The target was a bacterial DUF4258 domain-containing protein, possibly a single domain of a longer chain. Its site was a largely hydrophobic surface formed by a helix, several strands and the adjoining loops.

Target sequence: MIGRDEDVVDVLQFPDEVRRSRKDINVFLFYRLERPGRWICVAAKRPNGQGFLLTAYPTDSIKQGELIWMK

The binder was a 122-residue nanobody (VHH) with this starting sequence: QVQLVESGGGSVQAGGSLRLSCAASGSISSFQFMGWYRQAPGKQRELVAAIHKFGVTIYADFVKGRFTISRDNAKNTVYLQMNSLKPEDTAVYYCKATRYDPSSPNGYQTYWGQGTQVTVSS

All structures and binding outcomes described here were computed, not measured. Residues are numbered sequentially along each chain, without an antibody numbering scheme.

In the starting model, binder Phe33 in CDR1 lay against target Leu12 and Gln13. CDR2 covered a nonpolar patch around target Phe28 and Phe30, while CDR3 reached target Phe14, Pro15, Trp69 and Lys71.

The first design changed binder Ile58 to Val and Tyr59 to Asn, both in CDR2, and predicted affinity was essentially unchanged. Val58 kept the contact with target Leu54 but lost Leu12, and Asn59 gave up the tyrosine's packing against target Gln50 and Gly51. Those contacts may have mattered little, or the substitutions may have offset each other. The starting sequence remained the running best.

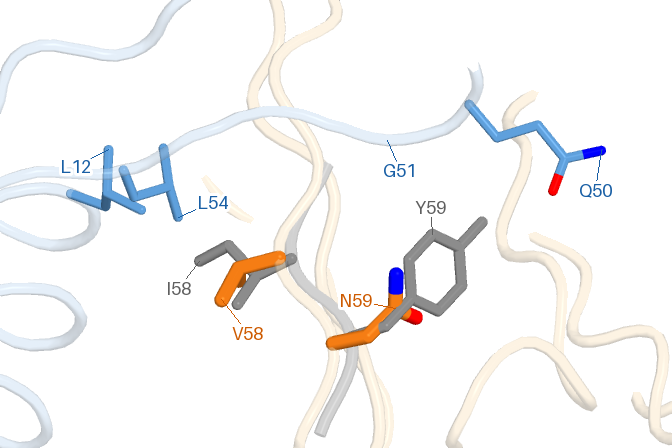
Binder Ile58 to Val and Tyr59 to Asn (old side chains gray, new ones orange) beside target Leu12, Gln50, Gly51 and Leu54 (blue). In every panel, a dashed line is a polar contact in that particular model; the description keeps to bonds found in a majority of the models.

Changing binder Phe54 to Leu in CDR2 was predicted to boost binding. The phenylalanine had touched target Val18, Phe28, Ile68 and Trp69, of which leucine retained Phe28 and Ile68. Elsewhere, binder Phe33 gained target Val9 and binder Ile58 gained target Val8, so the smaller side chain may have let the nanobody settle against the helix. This design became the running best.

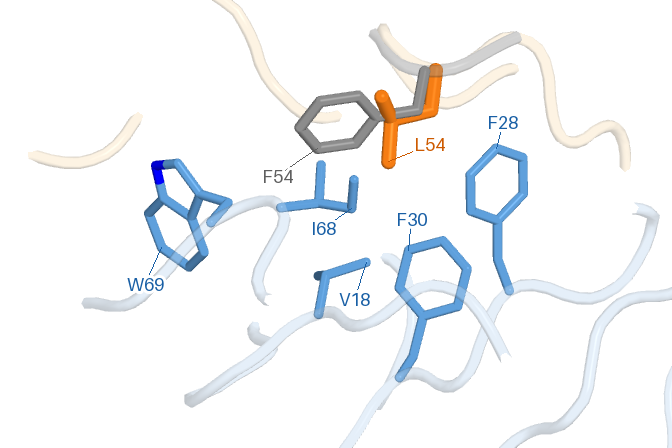
Binder Phe54 to Leu among target Val18, Phe28, Phe30, Ile68 and Trp69.

A design combining binder Phe33 to Ala in CDR1 with Asn106 to Asp in CDR3 was predicted to bind worse. Alanine still met target Gln13 but fell short of Val9 and Leu12, whereas Asp106 preserved the backbone hydrogen bond to target Lys71. Lost hydrophobic packing was a plausible cause, although the added charge could not be excluded.

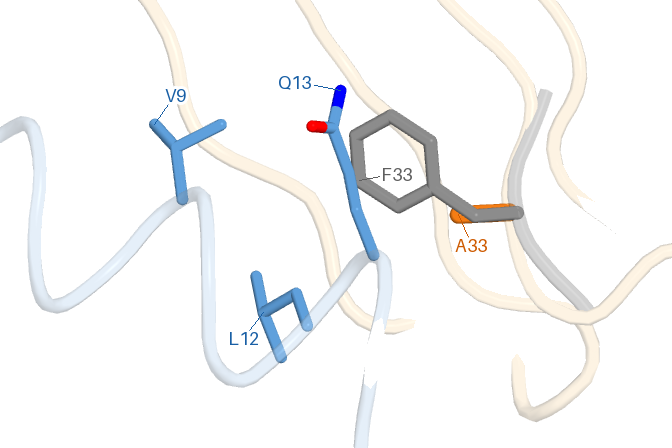
Binder Phe33 to Ala beside target Val9, Leu12 and Gln13.

Binder Phe33 to Asn, made alone, was computed to be strongly unfavorable. The complex could not be modelled reliably, leaving the new contacts unknown. A small polar amide was probably a poor replacement for a ring that had covered target Val9 and Leu12.

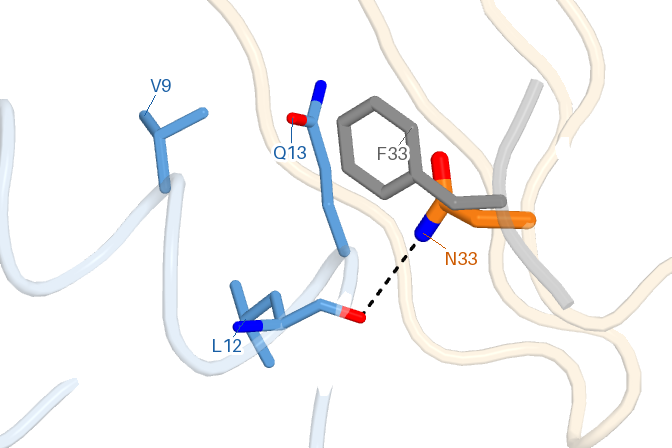
Binder Phe33 to Asn with target Val9, Leu12 and Gln13.

Predicted affinity decreased on changing binder Val56 to Leu in CDR2. Valine had sat among target Leu12, Phe30, Ala44 and Phe52, and leucine exchanged the Phe30 contact for one with target Leu54. Binder Leu54 and Ile58 also lost target Ile68 and Val8, respectively, suggesting that the longer side chain displaced its neighbors.

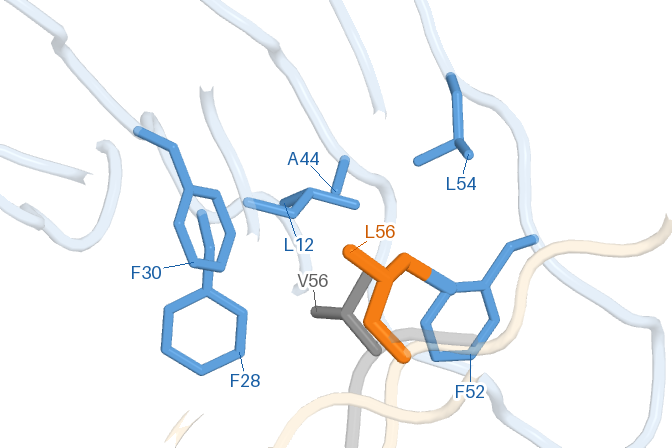
Binder Val56 to Leu among target Leu12, Phe30, Ala44, Phe52 and Leu54.

Binder Leu54 to Tyr with Thr57 to Lys, both in CDR2, left predicted binding about the same. Tyrosine added target Val18 and Phe30 to the leucine's contacts, and lysine reached target Pro47, whereas threonine had only grazed the surface. Losses nearby, including that of binder Val56 against target Phe52, may have cancelled these gains. Neither substitution was kept.

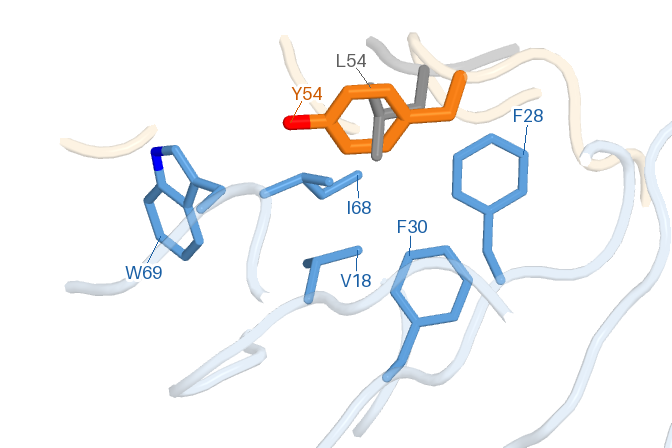
Binder Leu54 to Tyr beside target Val18, Phe28, Phe30, Ile68 and Trp69.

Binder Tyr108 to Ile in CDR3 was predicted to diminish binding sharply. Tyrosine had rested on target Phe14 and hydrogen-bonded to the backbone of Pro15. An isoleucine side chain cannot form that bond, but no dependable model of the complex emerged to show whether this caused the decline.

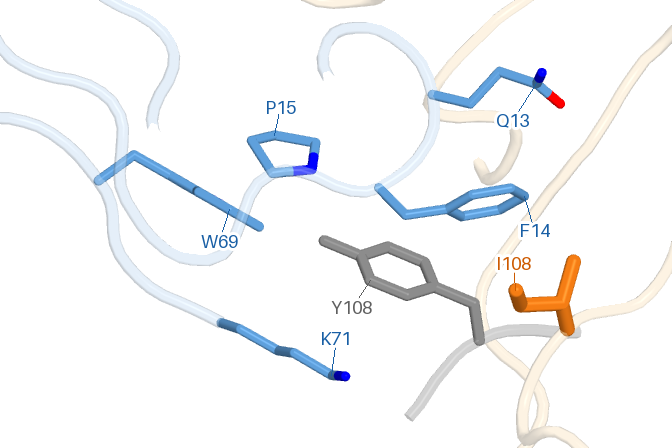
Binder Tyr108 to Ile with target Phe14, Pro15, Trp69 and Lys71.

The design pairing binder Gln32 to His in CDR1 with Ile58 to Val was predicted to bind better. Glutamine had only brushed target Trp69, whereas histidine packed against target Gln13 and hydrogen-bonded to its backbone. Val58 made lighter contact than isoleucine had with target Val8 and Leu54, and binder Tyr108 gained packing with target Pro15, Trp69 and Lys71. The new hydrogen bond may have anchored CDR1, but neither substitution was tested alone. Both entered the running best, joining binder Leu54.

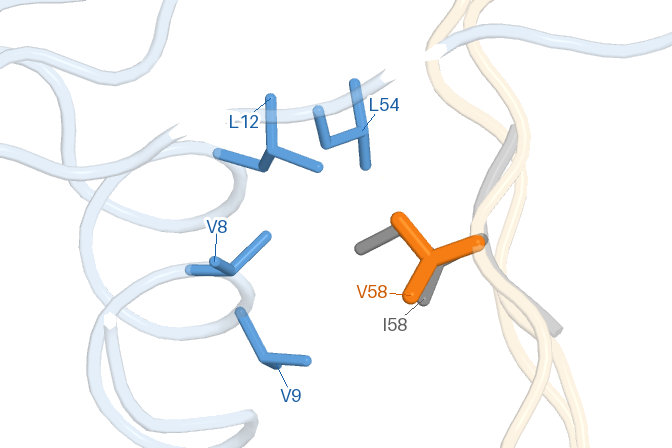
Binder Ile58 to Val near target Val8, Val9, Leu12 and Leu54.

Binder His52 to Trp with Gly55 to Tyr, both in CDR2, was computed to be roughly neutral. Tryptophan kept the histidine's contact with target Phe30 and extended to Val18, Ile68 and Trp69. Tyrosine reached target Phe28 from a previously marginal position. Binder Leu54, however, lost target Phe28 and Phe30, so the large rings may simply have redistributed the packing. The running best was unchanged.

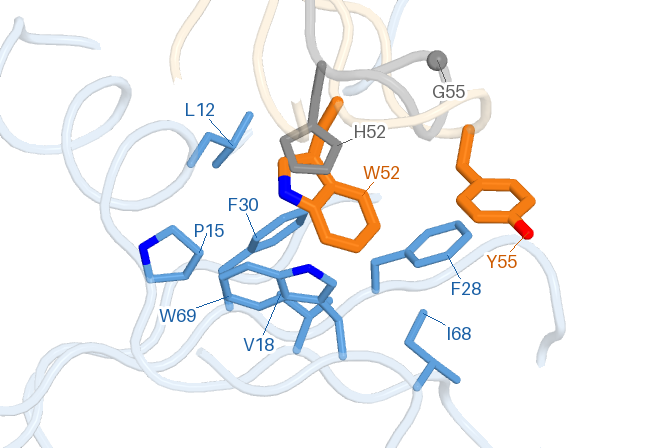
Binder His52 to Trp and Gly55 to Tyr among target Val18, Phe28, Phe30, Ile68 and Trp69.

Changing binder His32 to Asp and Leu54 to Phe decreased predicted affinity. Aspartate lost the hydrogen bond to target Gln13 and found no stable partner, while phenylalanine resumed its original contacts with target Val18, Phe28, Ile68 and Trp69. Either could have contributed, since phenylalanine had already been computed to be less favorable than leucine here.

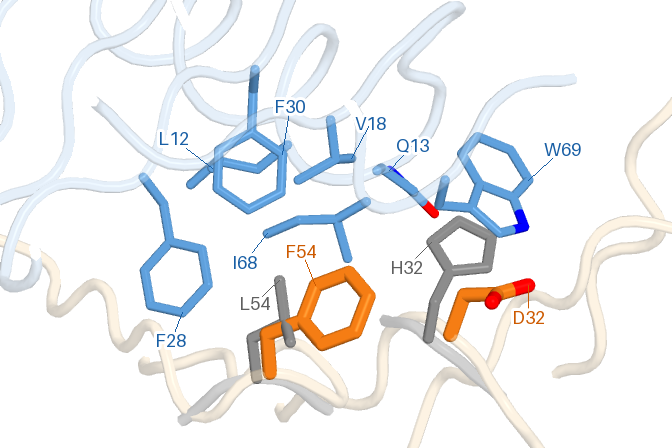
Binder His32 to Asp and Leu54 to Phe with target Gln13, Val18, Phe28, Ile68 and Trp69.

A design carrying binder Phe33 to Thr and Val58 to Tyr was predicted to bind far worse, and its placement on the target was uncertain. Threonine removed the aromatic cover from the helix, and tyrosine may have crowded the space beside target Val8, Leu12 and Leu54. The two effects could not be separated.

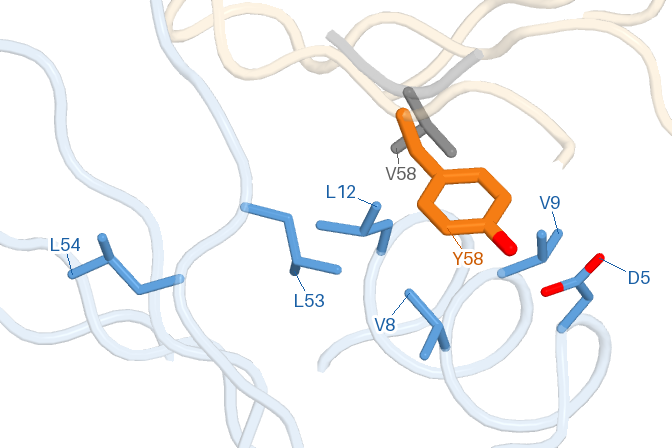
Binder Val58 to Tyr near target Asp5, Val8, Val9, Leu12 and Leu54.

Binder Thr57 to Pro made little difference to predicted binding. Proline packed against target Phe52, which threonine had scarcely reached, and binder Val58 settled against target Val8, Val9 and Leu12. The loop appeared to tolerate the rigid residue without profiting from the added contacts, and the substitution was not retained.

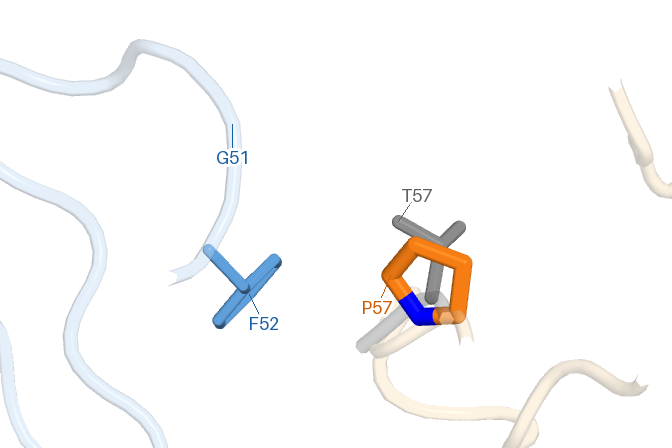
Binder Thr57 to Pro beside target Gly51 and Phe52.

Binder Thr57 to Asn with Tyr108 to Glu was computed to be highly unfavorable. Asn57 gained a main-chain hydrogen bond with target Gly51. Glu108 kept target Phe14 and formed a salt bridge with target Arg32, but lost the tyrosine's contacts with target Pro15, Trp69 and Lys71. The hydrogen bond from binder Thr98 to target Gln13 shifted to that residue's backbone. The new polar bonds may not have repaid the cost of placing a charge against a nonpolar surface.

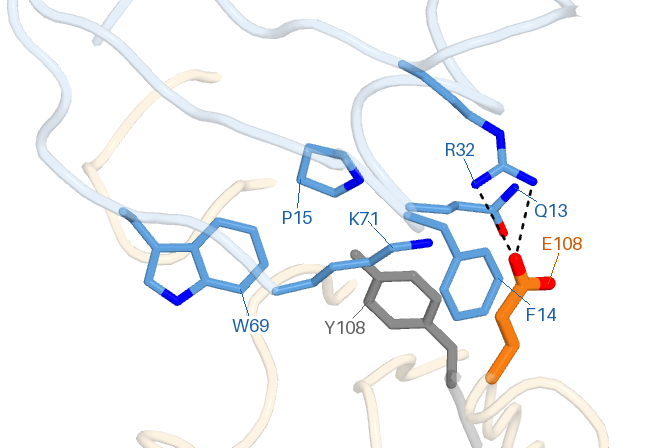
Binder Tyr108 to Glu with target Phe14, Pro15, Arg32, Trp69 and Lys71.

Binder Val56 to Leu, now made in the running best containing His32 and Val58, was again predicted to diminish binding. Leucine held target Phe30, Ala44 and Phe52 but lost target Leu12 and Leu54. Results in both backgrounds thus suggested a pocket better fitted to the compact valine.

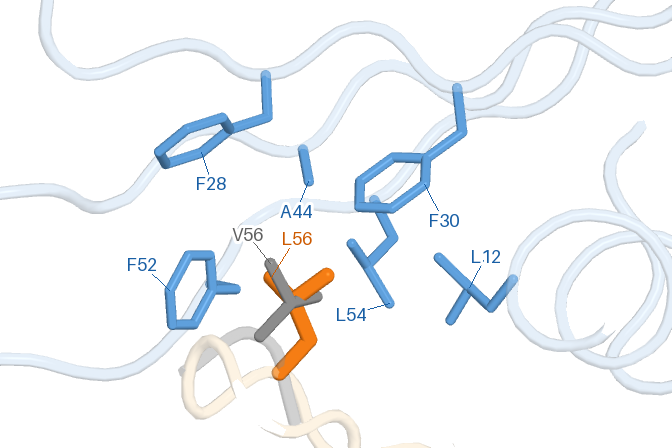
Binder Val56 to Leu surrounded by target Leu12, Phe28, Phe30, Ala44, Phe52 and Leu54.

Predicted affinity fell when binder Phe33 to Val was combined with Tyr100 to Leu in CDR3. Val33 retained target Leu12 and Gln13 but lost Val9, while Leu100 kept target Trp69 and traded Lys71 for Pro15. Binder Val56 also lost target Leu12, Phe30 and Ala44, suggesting that removing the two rings shifted the wider interface.

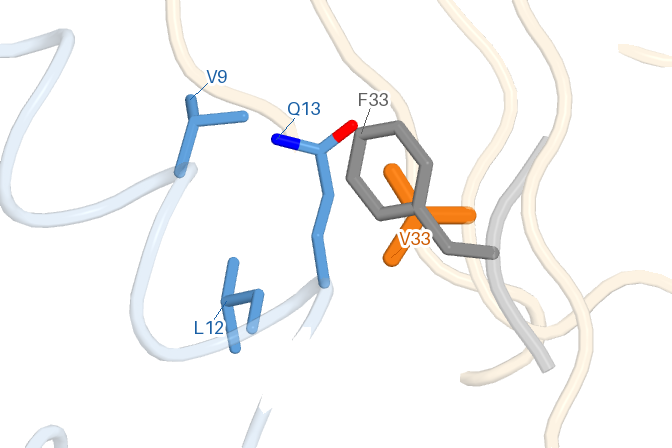
Binder Phe33 to Val beside target Val9, Leu12 and Gln13.

Binder Lys53 to Ile in CDR2, together with Tyr108 to Val, was predicted to boost binding. Lysine had made no lasting contact, and isoleucine only skimmed target Trp69. Val108 retained just target Phe14, but binder His32 gained target Pro15 and Trp69, and binder His52 also reached that tryptophan. Other residues may therefore have taken over surface vacated by the tyrosine. Neither substitution could be credited alone, and the contacts did not explain why this design fared so differently from Tyr108 to Ile. Both were carried forward.

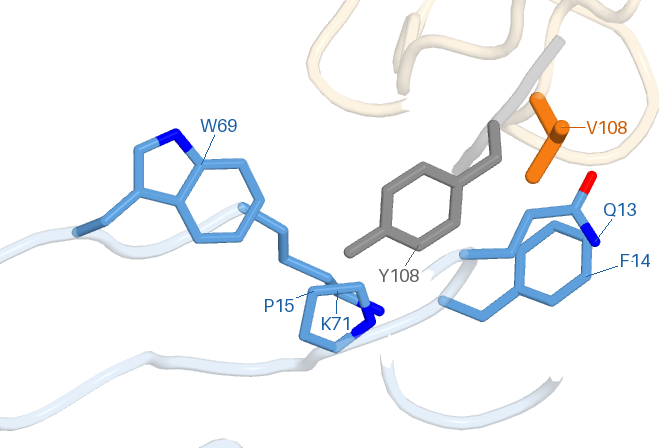
Binder Tyr108 to Val with target Phe14, Pro15, Trp69 and Lys71.

That design was the best overall, with a confidently modelled interface, and was predicted to bind far better than the starting nanobody. It carried Gln32 to His, Lys53 to Ile, Phe54 to Leu, Ile58 to Val and Tyr108 to Val.

Final sequence: QVQLVESGGGSVQAGGSLRLSCAASGSISSFHFMGWYRQAPGKQRELVAAIHILGVTVYADFVKGRFTISRDNAKNTVYLQMNSLKPEDTAVYYCKATRYDPSSPNGVQTYWGQGTQVTVSS

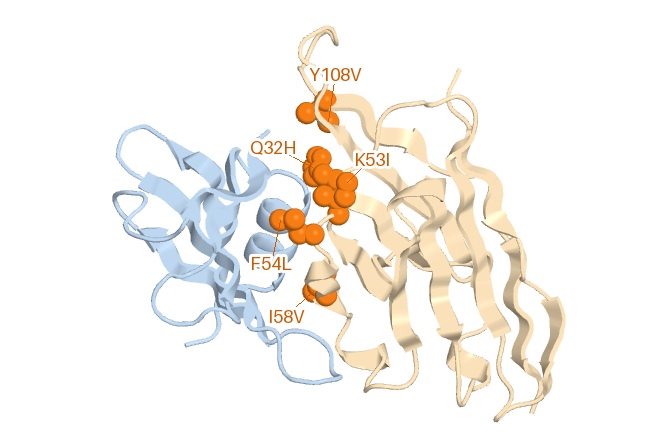
The final complex, with the target pale blue, the binder pale orange and side chains that differ from the start shown as orange spheres.

Overall, the predictions favored closely fitted hydrophobic side chains supported by a few hydrogen bonds. The clearest preferences were for an aromatic Phe at binder position 33, over target Leu12 and Gln13, and a compact Val at binder position 56, among target Phe30, Ala44 and Phe52. Leu was favored over Phe at binder position 54, and Val sufficed at 58. In the final model, binder His32, Lys96 and Thr98 all hydrogen-bonded to target Gln13, while binder Tyr100 bonded to the backbone of target Phe14 and Pro15 and lay against Trp69 and Lys71.

Binder position 108 appeared to depend on context, accepting Tyr, or Val alongside Ile53, whereas designs with Ile or Glu there were predicted to bind far worse. The predictions also disfavored Leu at binder position 56, every design with a smaller residue at 33, and the pairing of Asp32 with Phe54. Designs with larger rings at binder positions 52, 54 or 55 made new contacts but gained no predicted affinity.